Scientist: The target is a bacterial STAS/SEC14 domain-containing protein, possibly just one domain of it. Its sequence is: MEPVRFEKHKGRDILIVDVASGKDQAEGIAILERGEQVIKAQAPKSVLLVTNVGELRYDVNGVEAMKNYSNAITPYVRASTVLGVGGIKRVILRTITRLTGRNIMPFDDMERAKDWLAAQP

The starting nanobody, numbered sequentially along its chain, is: QVQLQESGGGLVQPGGSLRLSCTASESLSNILRVGWYRQISGKERELVARIIIVLGITDYSDSVKGRFTITRDNTKNTVYLQMNSLKRGDTAVYYCNANRLSPLSHKDIWGQGTQVTVSS

Predicted structure:
Amino acid sequence: MEPVRFEKHKGRDILIVDVASGKDQAEGIAILERGEQVIKAQAPKSVLLVTNVGELRYDVNGVEAMKNYSNAITPYVRASTVLGVGGIKRVILRTITRLTGRNIMPFDDMERAKDWLAAQP
Amino acid sequence: QVQLQESGGGLVQPGGSLRLSCTASESLSNILRVGWYRQISGKERELVARIIIVLGITDYSDSVKGRFTITRDNTKNTVYLQMNSLKRGDTAVYYCNANRLSPLSHKDIWGQGTQVTVSS
């Protein structure tokens, strides 16, 4: 399955950026960058987004990649969710959301994330 | 706007030590990452060391690994670069850099730099 893809869910187009499908850190960062480019091609404030970061490490490069991604996509995203932010990654998520002012909803399950996004106005 | 003030540069003999300081004008809790960069005369600015403030996660360029240590003191809003076993090749202007995110801007902030000279 393509790591960056649109899925129709309950009548809404949802973009999935599946970093967890990457085999290592470098591929995970490349998937984030590819997701960024796809998002930036969309209309402002139009994207319903799931980002799955389950395999992304929290080293300096991983934190910087998440920061760059979050900043670059903000003008295009209508609503955003994230999977795979257990443990130390949740601290990083809170820091990025606090510093950027973005509202990113964490979920443990892809289907619940998609359901929540489909219910957004 | 965050301002950064570097200090601690100077003249030192090969093998000596210096500690650079970078003091932020606001709480470090508002900063994601602080880095030290250096510009050797005639070369482009290069990474020396970085720290993710909230977690204390660090990385170093290969040329300084094992000799330099980056640390933070949140009570003083200051990040330090301890430079040991200095070599003539470490002579450079050292710059502090901070990444602060906001909803409207994400530009890096740079200090003015501090000269380190390693010479006998």

Where is the site?

Colleague: Mostly on two helical stretches of the target, Val60 to Thr74 and Ile88 to Thr100, plus loop residues Tyr58 and Asp59. All structures and binding effects here are model predictions, and experiments might show otherwise.

Scientist: What happens with leucine 101 to aspartate and histidine 106 to glutamine, in CDR3?

Colleague: Predicted stability is essentially unchanged, so the starting design remains the current lead. Aspartate keeps leucine's contacts with target Lys67, Leu99 and Thr100, while glutamine loses histidine's contact with target Asn71.

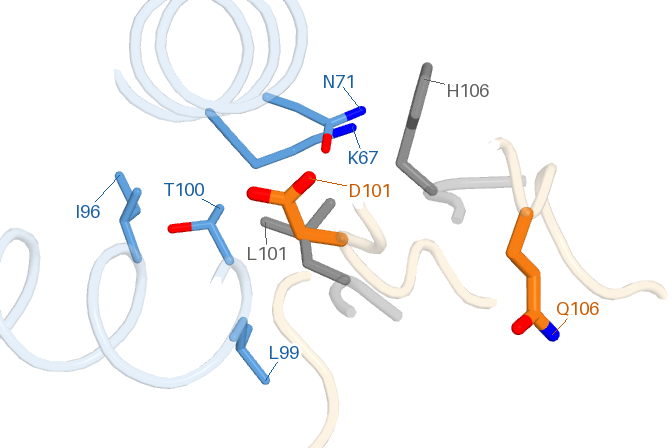
Leucine 101 to aspartate and histidine 106 to glutamine near target Lys67, Asn71 and Leu99, with old side chains gray, new ones orange and target residues blue. Dashes in these pictures mark polar contacts in a single prediction; the text goes by what most predictions agree on, which may be fewer bonds.

Scientist: And aspartate 59 to histidine in CDR2, with asparagine 99 to tryptophan in CDR3?

Colleague: That variant comes out far behind in the prediction, with no reliable placement on the target. The original residues touch target Val60 and Lys67, respectively. Either ring might fit poorly there.

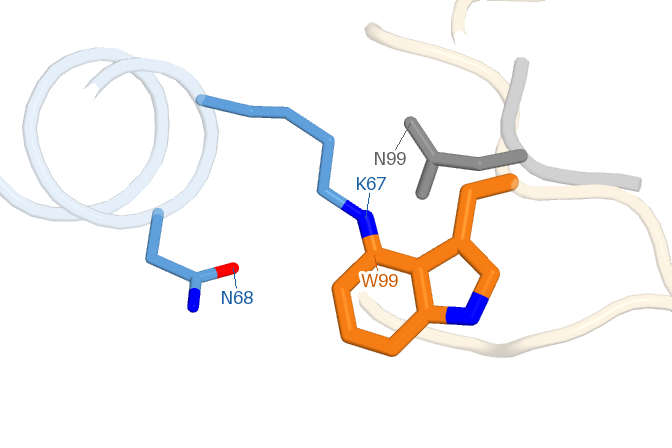
Asparagine 99 to tryptophan beside target Lys67 and Asn68.

Scientist: What about arginine 50 to methionine and isoleucine 52 to leucine, in CDR2?

Colleague: They are predicted to destabilize the complex greatly, leaving its arrangement uncertain. Arg50 touches target Val60 and hydrogen-bonds to Asn61, a bond methionine is ill-suited to replace. Leucine also reshapes the side chain resting on target Val60 and Val63, so either edit could be responsible.

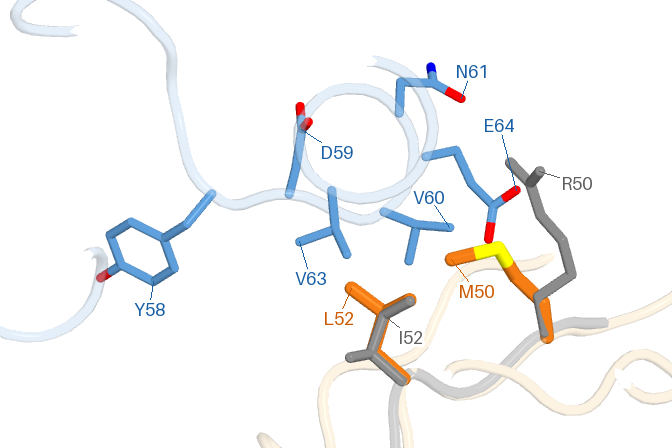
Arginine 50 to methionine and isoleucine 52 to leucine, overlaid on the current lead's pose near target Val60, Asn61 and Val63.

Scientist: Asparagine 99 to isoleucine, alone?

Colleague: It comes out far behind in the prediction, without a dependable binding mode. Asn99 lies against target Lys67, whose charged tip plausibly prefers a small polar neighbor to a hydrophobic one.

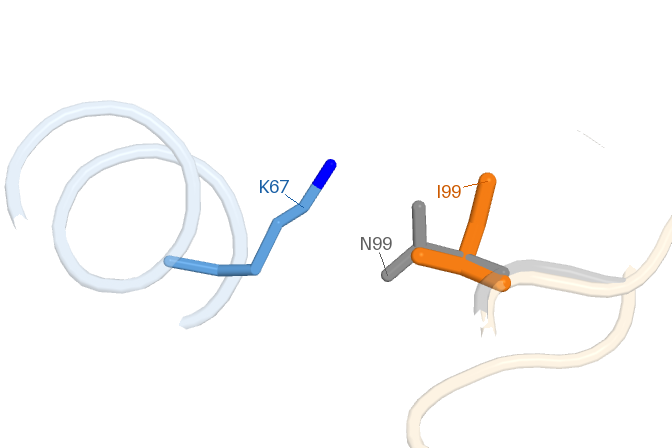
Asparagine 99 to isoleucine, overlaid on the current lead's pose beside target Lys67.

Scientist: How about serine 29 to glycine in CDR1, with isoleucine 57 to proline in CDR2?

Colleague: The pair is predicted to destabilize the complex, and docking becomes uncertain. Ser29's backbone hydrogen-bonds to target Arg98, while Ile57 rests on target Tyr58 and Asp59. Glycine loosens a backbone and proline constrains it, so either might disturb its loop.

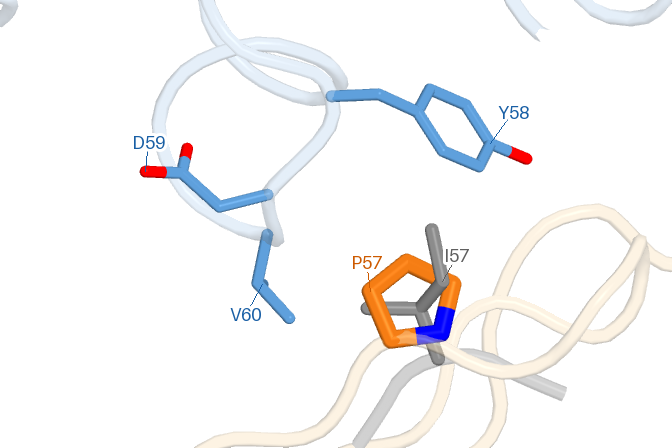
Isoleucine 57 to proline beside target Tyr58, Asp59 and Val60.

Scientist: What does leucine 101 to histidine do?

Colleague: It comes out behind in the prediction, with no well-defined position. Leucine nestles among target Lys67, Leu99 and Thr100. Since aspartate keeps those contacts, the ring's shape seems a likelier problem than its polarity.

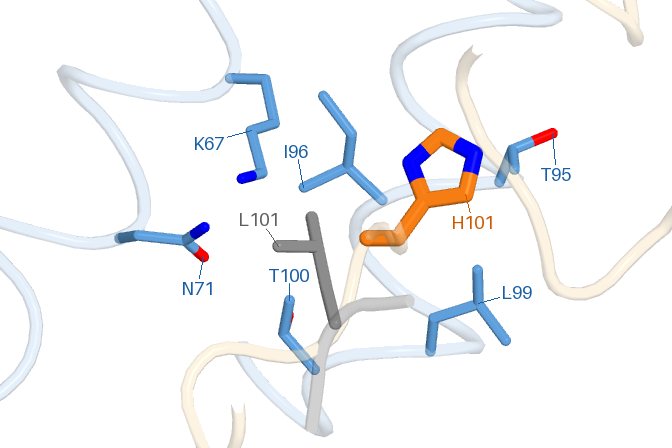
Leucine 101 to histidine among target Lys67, Leu99 and Thr100.

Scientist: And serine 29 to glycine with arginine 50 to lysine?

Colleague: Together they are predicted to destabilize the complex, and its geometry is unclear. Lysine keeps the charge but may not reproduce arginine's hydrogen bond to target Asn61. The glycine could equally be the cause.

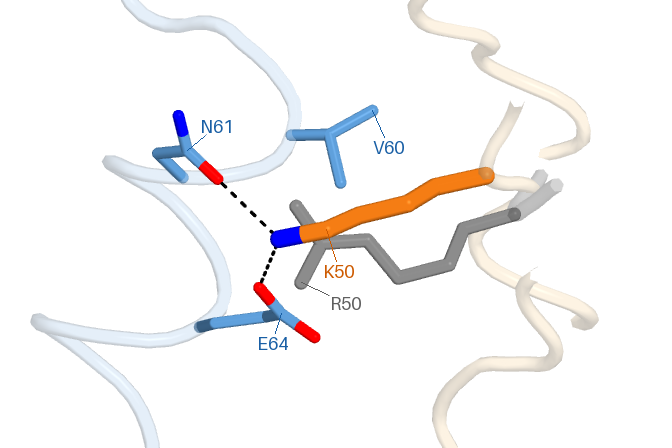
Arginine 50 to lysine near target Val60, Asn61 and Glu64.

Scientist: Suppose we take isoleucine 52 to phenylalanine and leucine 101 to phenylalanine?

Colleague: The prediction puts that variant far behind and cannot place it reliably. Rings may crowd target Val60 and Val63 at position 52, or Leu99 and Thr100 at position 101, though the effects can't be separated.

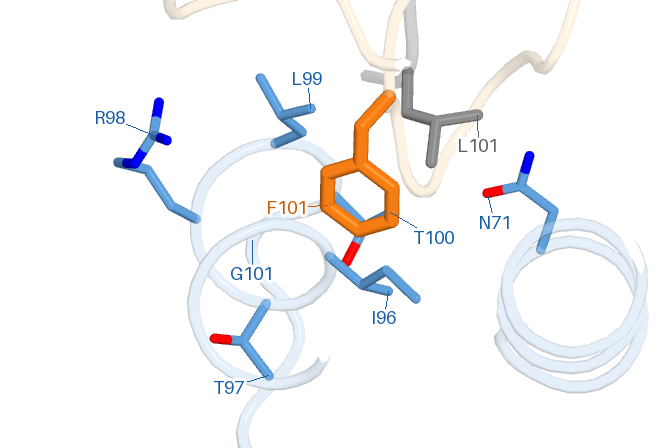
Leucine 101 to phenylalanine, overlaid on the current lead's pose near target Ile96, Leu99 and Thr100.

Scientist: What about leucine 104 to glycine with histidine 106 to glutamine, in CDR3?

Colleague: This variant comes out far ahead in the prediction and becomes the current lead. Leu104 has no persistent target contact, whereas glycine grazes target Asn71 and Thr100. Glutamine trades histidine's packing on Asn71 for light contact with target Lys67, Asn68 and Asn71. Such faint contacts hardly explain the gain; perhaps glycine lets the loop settle differently, but neither edit is isolated.

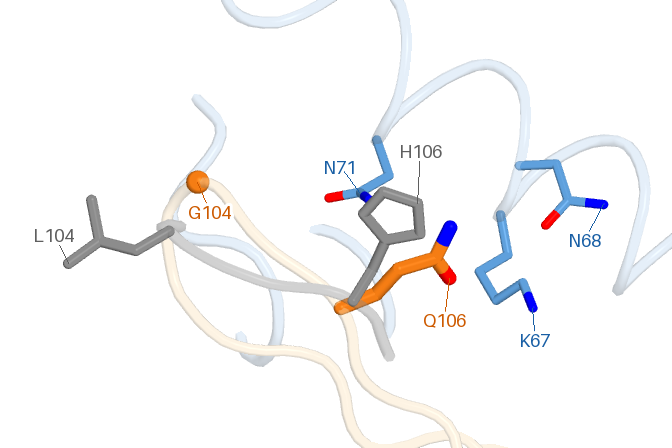
Leucine 104 to glycine and histidine 106 to glutamine near target Lys67, Asn68 and Asn71.

Scientist: And leucine 32 to tryptophan, in CDR1?

Colleague: It is predicted to stabilize the complex and carries forward. Tryptophan keeps leucine's contacts with target Val63 and Lys67, reaches Thr95 and Ile96, and hydrogen-bonds to Glu64. Its broad ring, with a nitrogen that donates hydrogen bonds, apparently suits bridging the two helices. Neighbors adjust too: binder Arg33 and Ile52 gain packing on target Glu64, while Val54 loses target Val91.

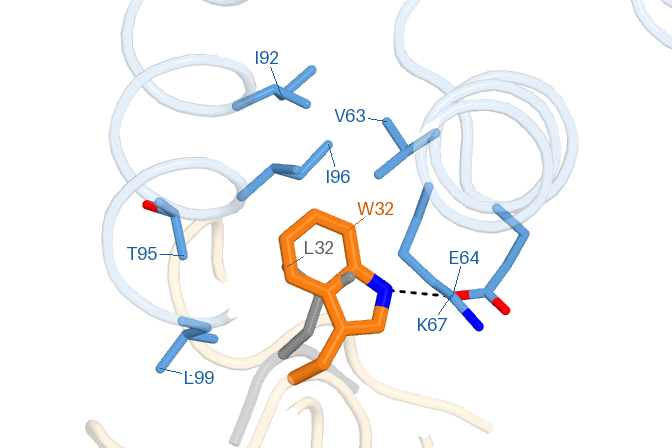
Leucine 32 to tryptophan among target Val63, Glu64, Lys67, Thr95 and Ile96.

Scientist: How do isoleucine 52 to alanine and, in CDR3, serine 105 to glutamate fare?

Colleague: They come out far behind in the prediction, with no trustworthy docking. Alanine removes most of the side chain covering target Val60, Val63 and Glu64. Glutamate adds bulk and charge where serine just brushes target Asn71. Both could matter.

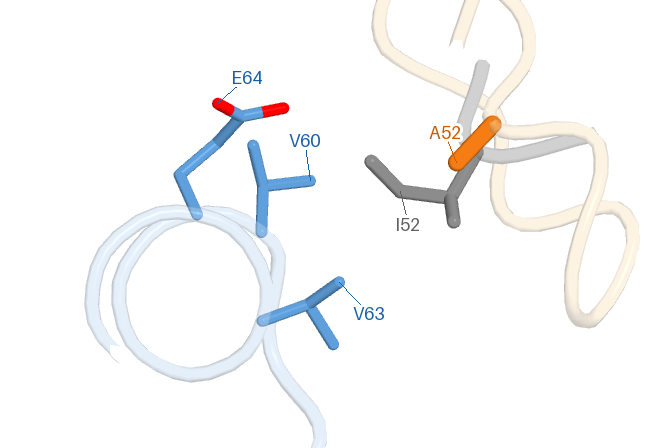
Isoleucine 52 to alanine beside target Val60, Val63 and Glu64.

Scientist: Valine 54 to proline in CDR2, with glycine 104 to serine?

Colleague: That combination is predicted to destabilize the complex. Proline keeps valine's contact with target Thr95, but serine loses glycine's light contacts with target Asn71, Thr74 and Thr100. Binder Trp32 also loses target Ile96, and Arg33 its packing on Glu64, suggesting a wider shift that either edit might cause.

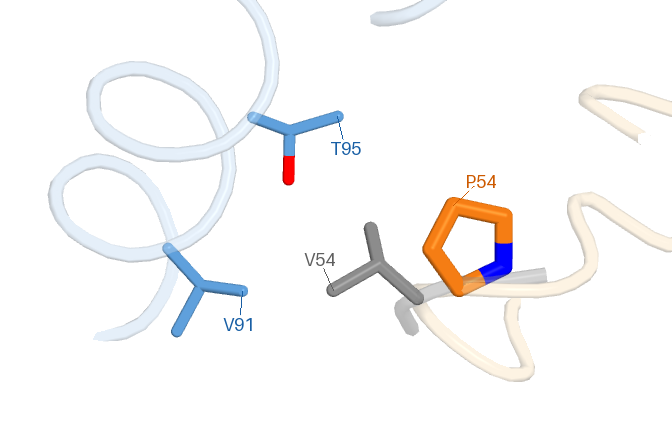
Valine 54 to proline near target Val91 and Thr95.

Scientist: What about leucine 55 to valine and isoleucine 57 to leucine, in CDR2?

Colleague: The variant comes out ahead in the prediction and is now the current lead. Valine retains the hydrophobic patch of target Ile88, Val91 and Ile92. Position 57 keeps target Asp59 and Val60 while trading Val63 for Tyr58, and binder Arg50 regains packing on Val60. The pair may simply seat the loop better.

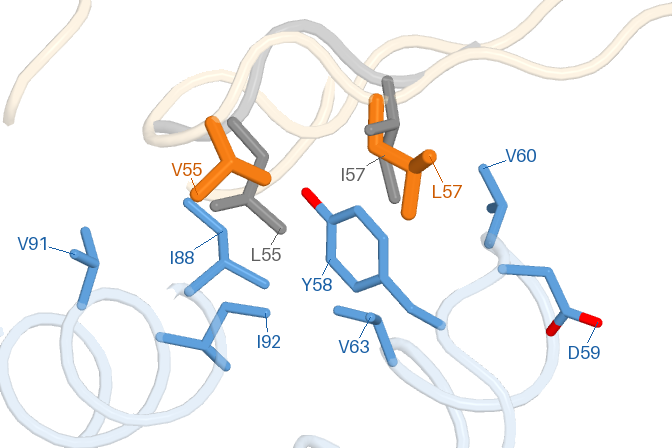
Leucine 55 to valine and isoleucine 57 to leucine near target Tyr58, Val60, Ile88, Val91 and Ile92.

Scientist: And the binder's aspartate 59 to tyrosine?

Colleague: A large destabilization of the complex is predicted. Tyrosine still touches target Val60, but binder Arg50 loses its hydrogen bond to target Asn61. The small, acidic aspartate may help position that arginine.

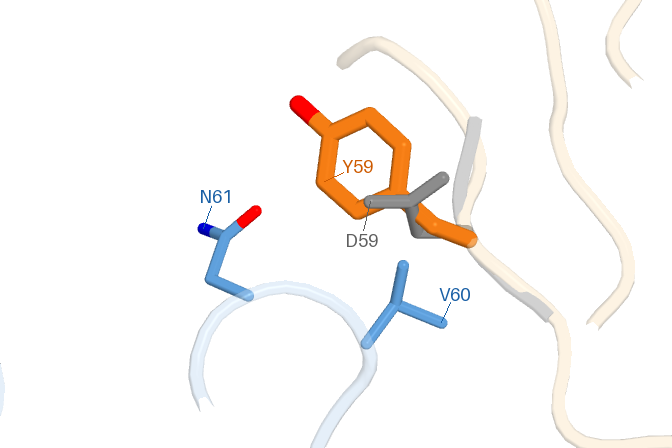
Aspartate 59 to tyrosine near target Val60 and Asn61.

Scientist: What does valine 54 to aspartate do?

Colleague: It comes out about level in the prediction, so the current lead stays. Aspartate keeps the packing on target Thr95, adding a hydrogen bond to it and a salt bridge with target Arg98. However, binder Val55 loses target Ile88, and Arg33 and Ile52 lose packing on Glu64. Those losses, plus the cost of stripping water from a charge, may cancel the gains.

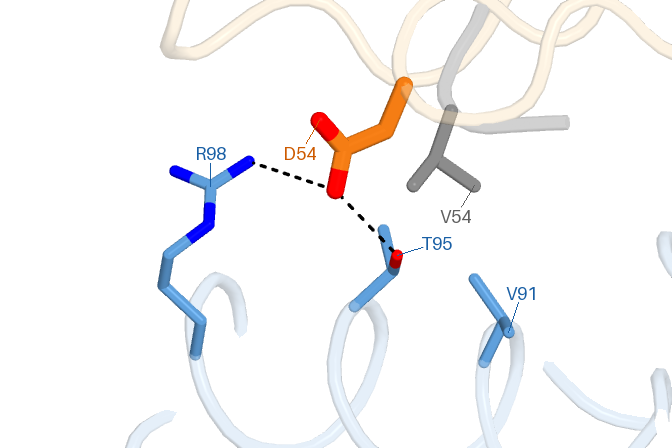
Valine 54 to aspartate near target Val91, Thr95 and Arg98.

Scientist: And tryptophan 32 to leucine with arginine 50 to asparagine?

Colleague: They are predicted to destabilize the complex severely, leaving no credible placement. Leucine presumably gives up tryptophan's bond to target Glu64 and its reach to Thr95 and Ile96, while asparagine may be too short to reach target Asn61. Earlier leads dock with Leu32, which casts suspicion on position 50 without proving it.

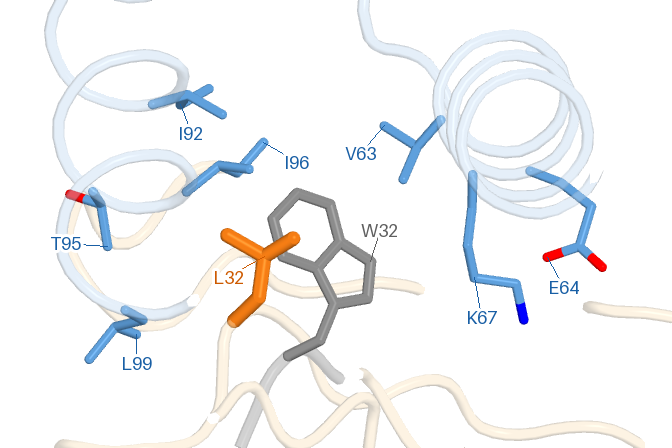
Tryptophan 32 to leucine among target Val63, Glu64, Lys67, Thr95 and Ile96.

Scientist: Which design is best overall?

Colleague: The one carrying Trp32, Val55, Leu57, Gly104 and Gln106. It comes out far ahead of the start in the prediction, with a confidently modelled interface: QVQLQESGGGLVQPGGSLRLSCTASESLSNIWRVGWYRQISGKERELVARIIIVVGLTDYSDSVKGRFTITRDNTKNTVYLQMNSLKRGDTAVYYCNANRLSPGSQKDIWGQGTQVTVSS

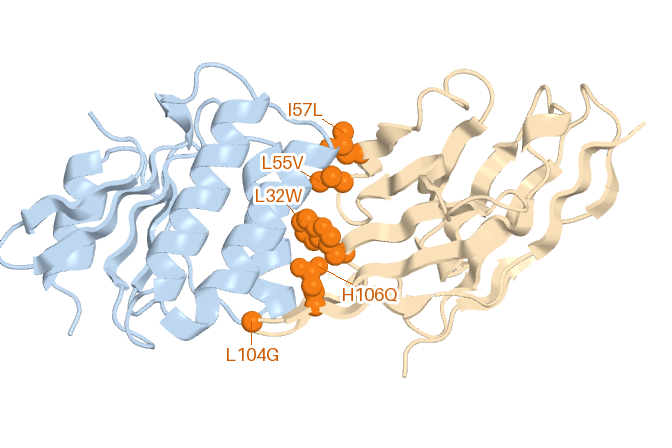
The final complex, with the target pale blue, the binder pale orange and side chains that differ from the start as orange spheres.

Scientist: So what does this target want from a binder?

Colleague: The predictions favor a hydrophobic core with polar edges. Trp32 bridges the helices, Ile52 covers target Val60 and Val63, and aliphatic residues at 55 and 57 meet the target's Ile88 patch and Tyr58 loop. Around them, binder Arg33 forms a salt bridge with target Glu64, Ser29's backbone bonds to Arg98, and Arg50 bonds to Asn61, perhaps supported by the binder's Asp59.

In CDR3, they favor small or polar residues beside Leu101. In the final model, binder Asn99 and Gln106 hydrogen-bond to target Lys67, Gln106 also to Asn68, and the backbones of Ser102, Gly104 and Ser105 to Asn71.

They argue against rings at binder positions 59 and 101 and hydrophobic bulk at 99, and an extra salt bridge from 54 brings no clear gain. Replacing Arg50 or Ile52 also looks risky, though that evidence comes only from paired edits.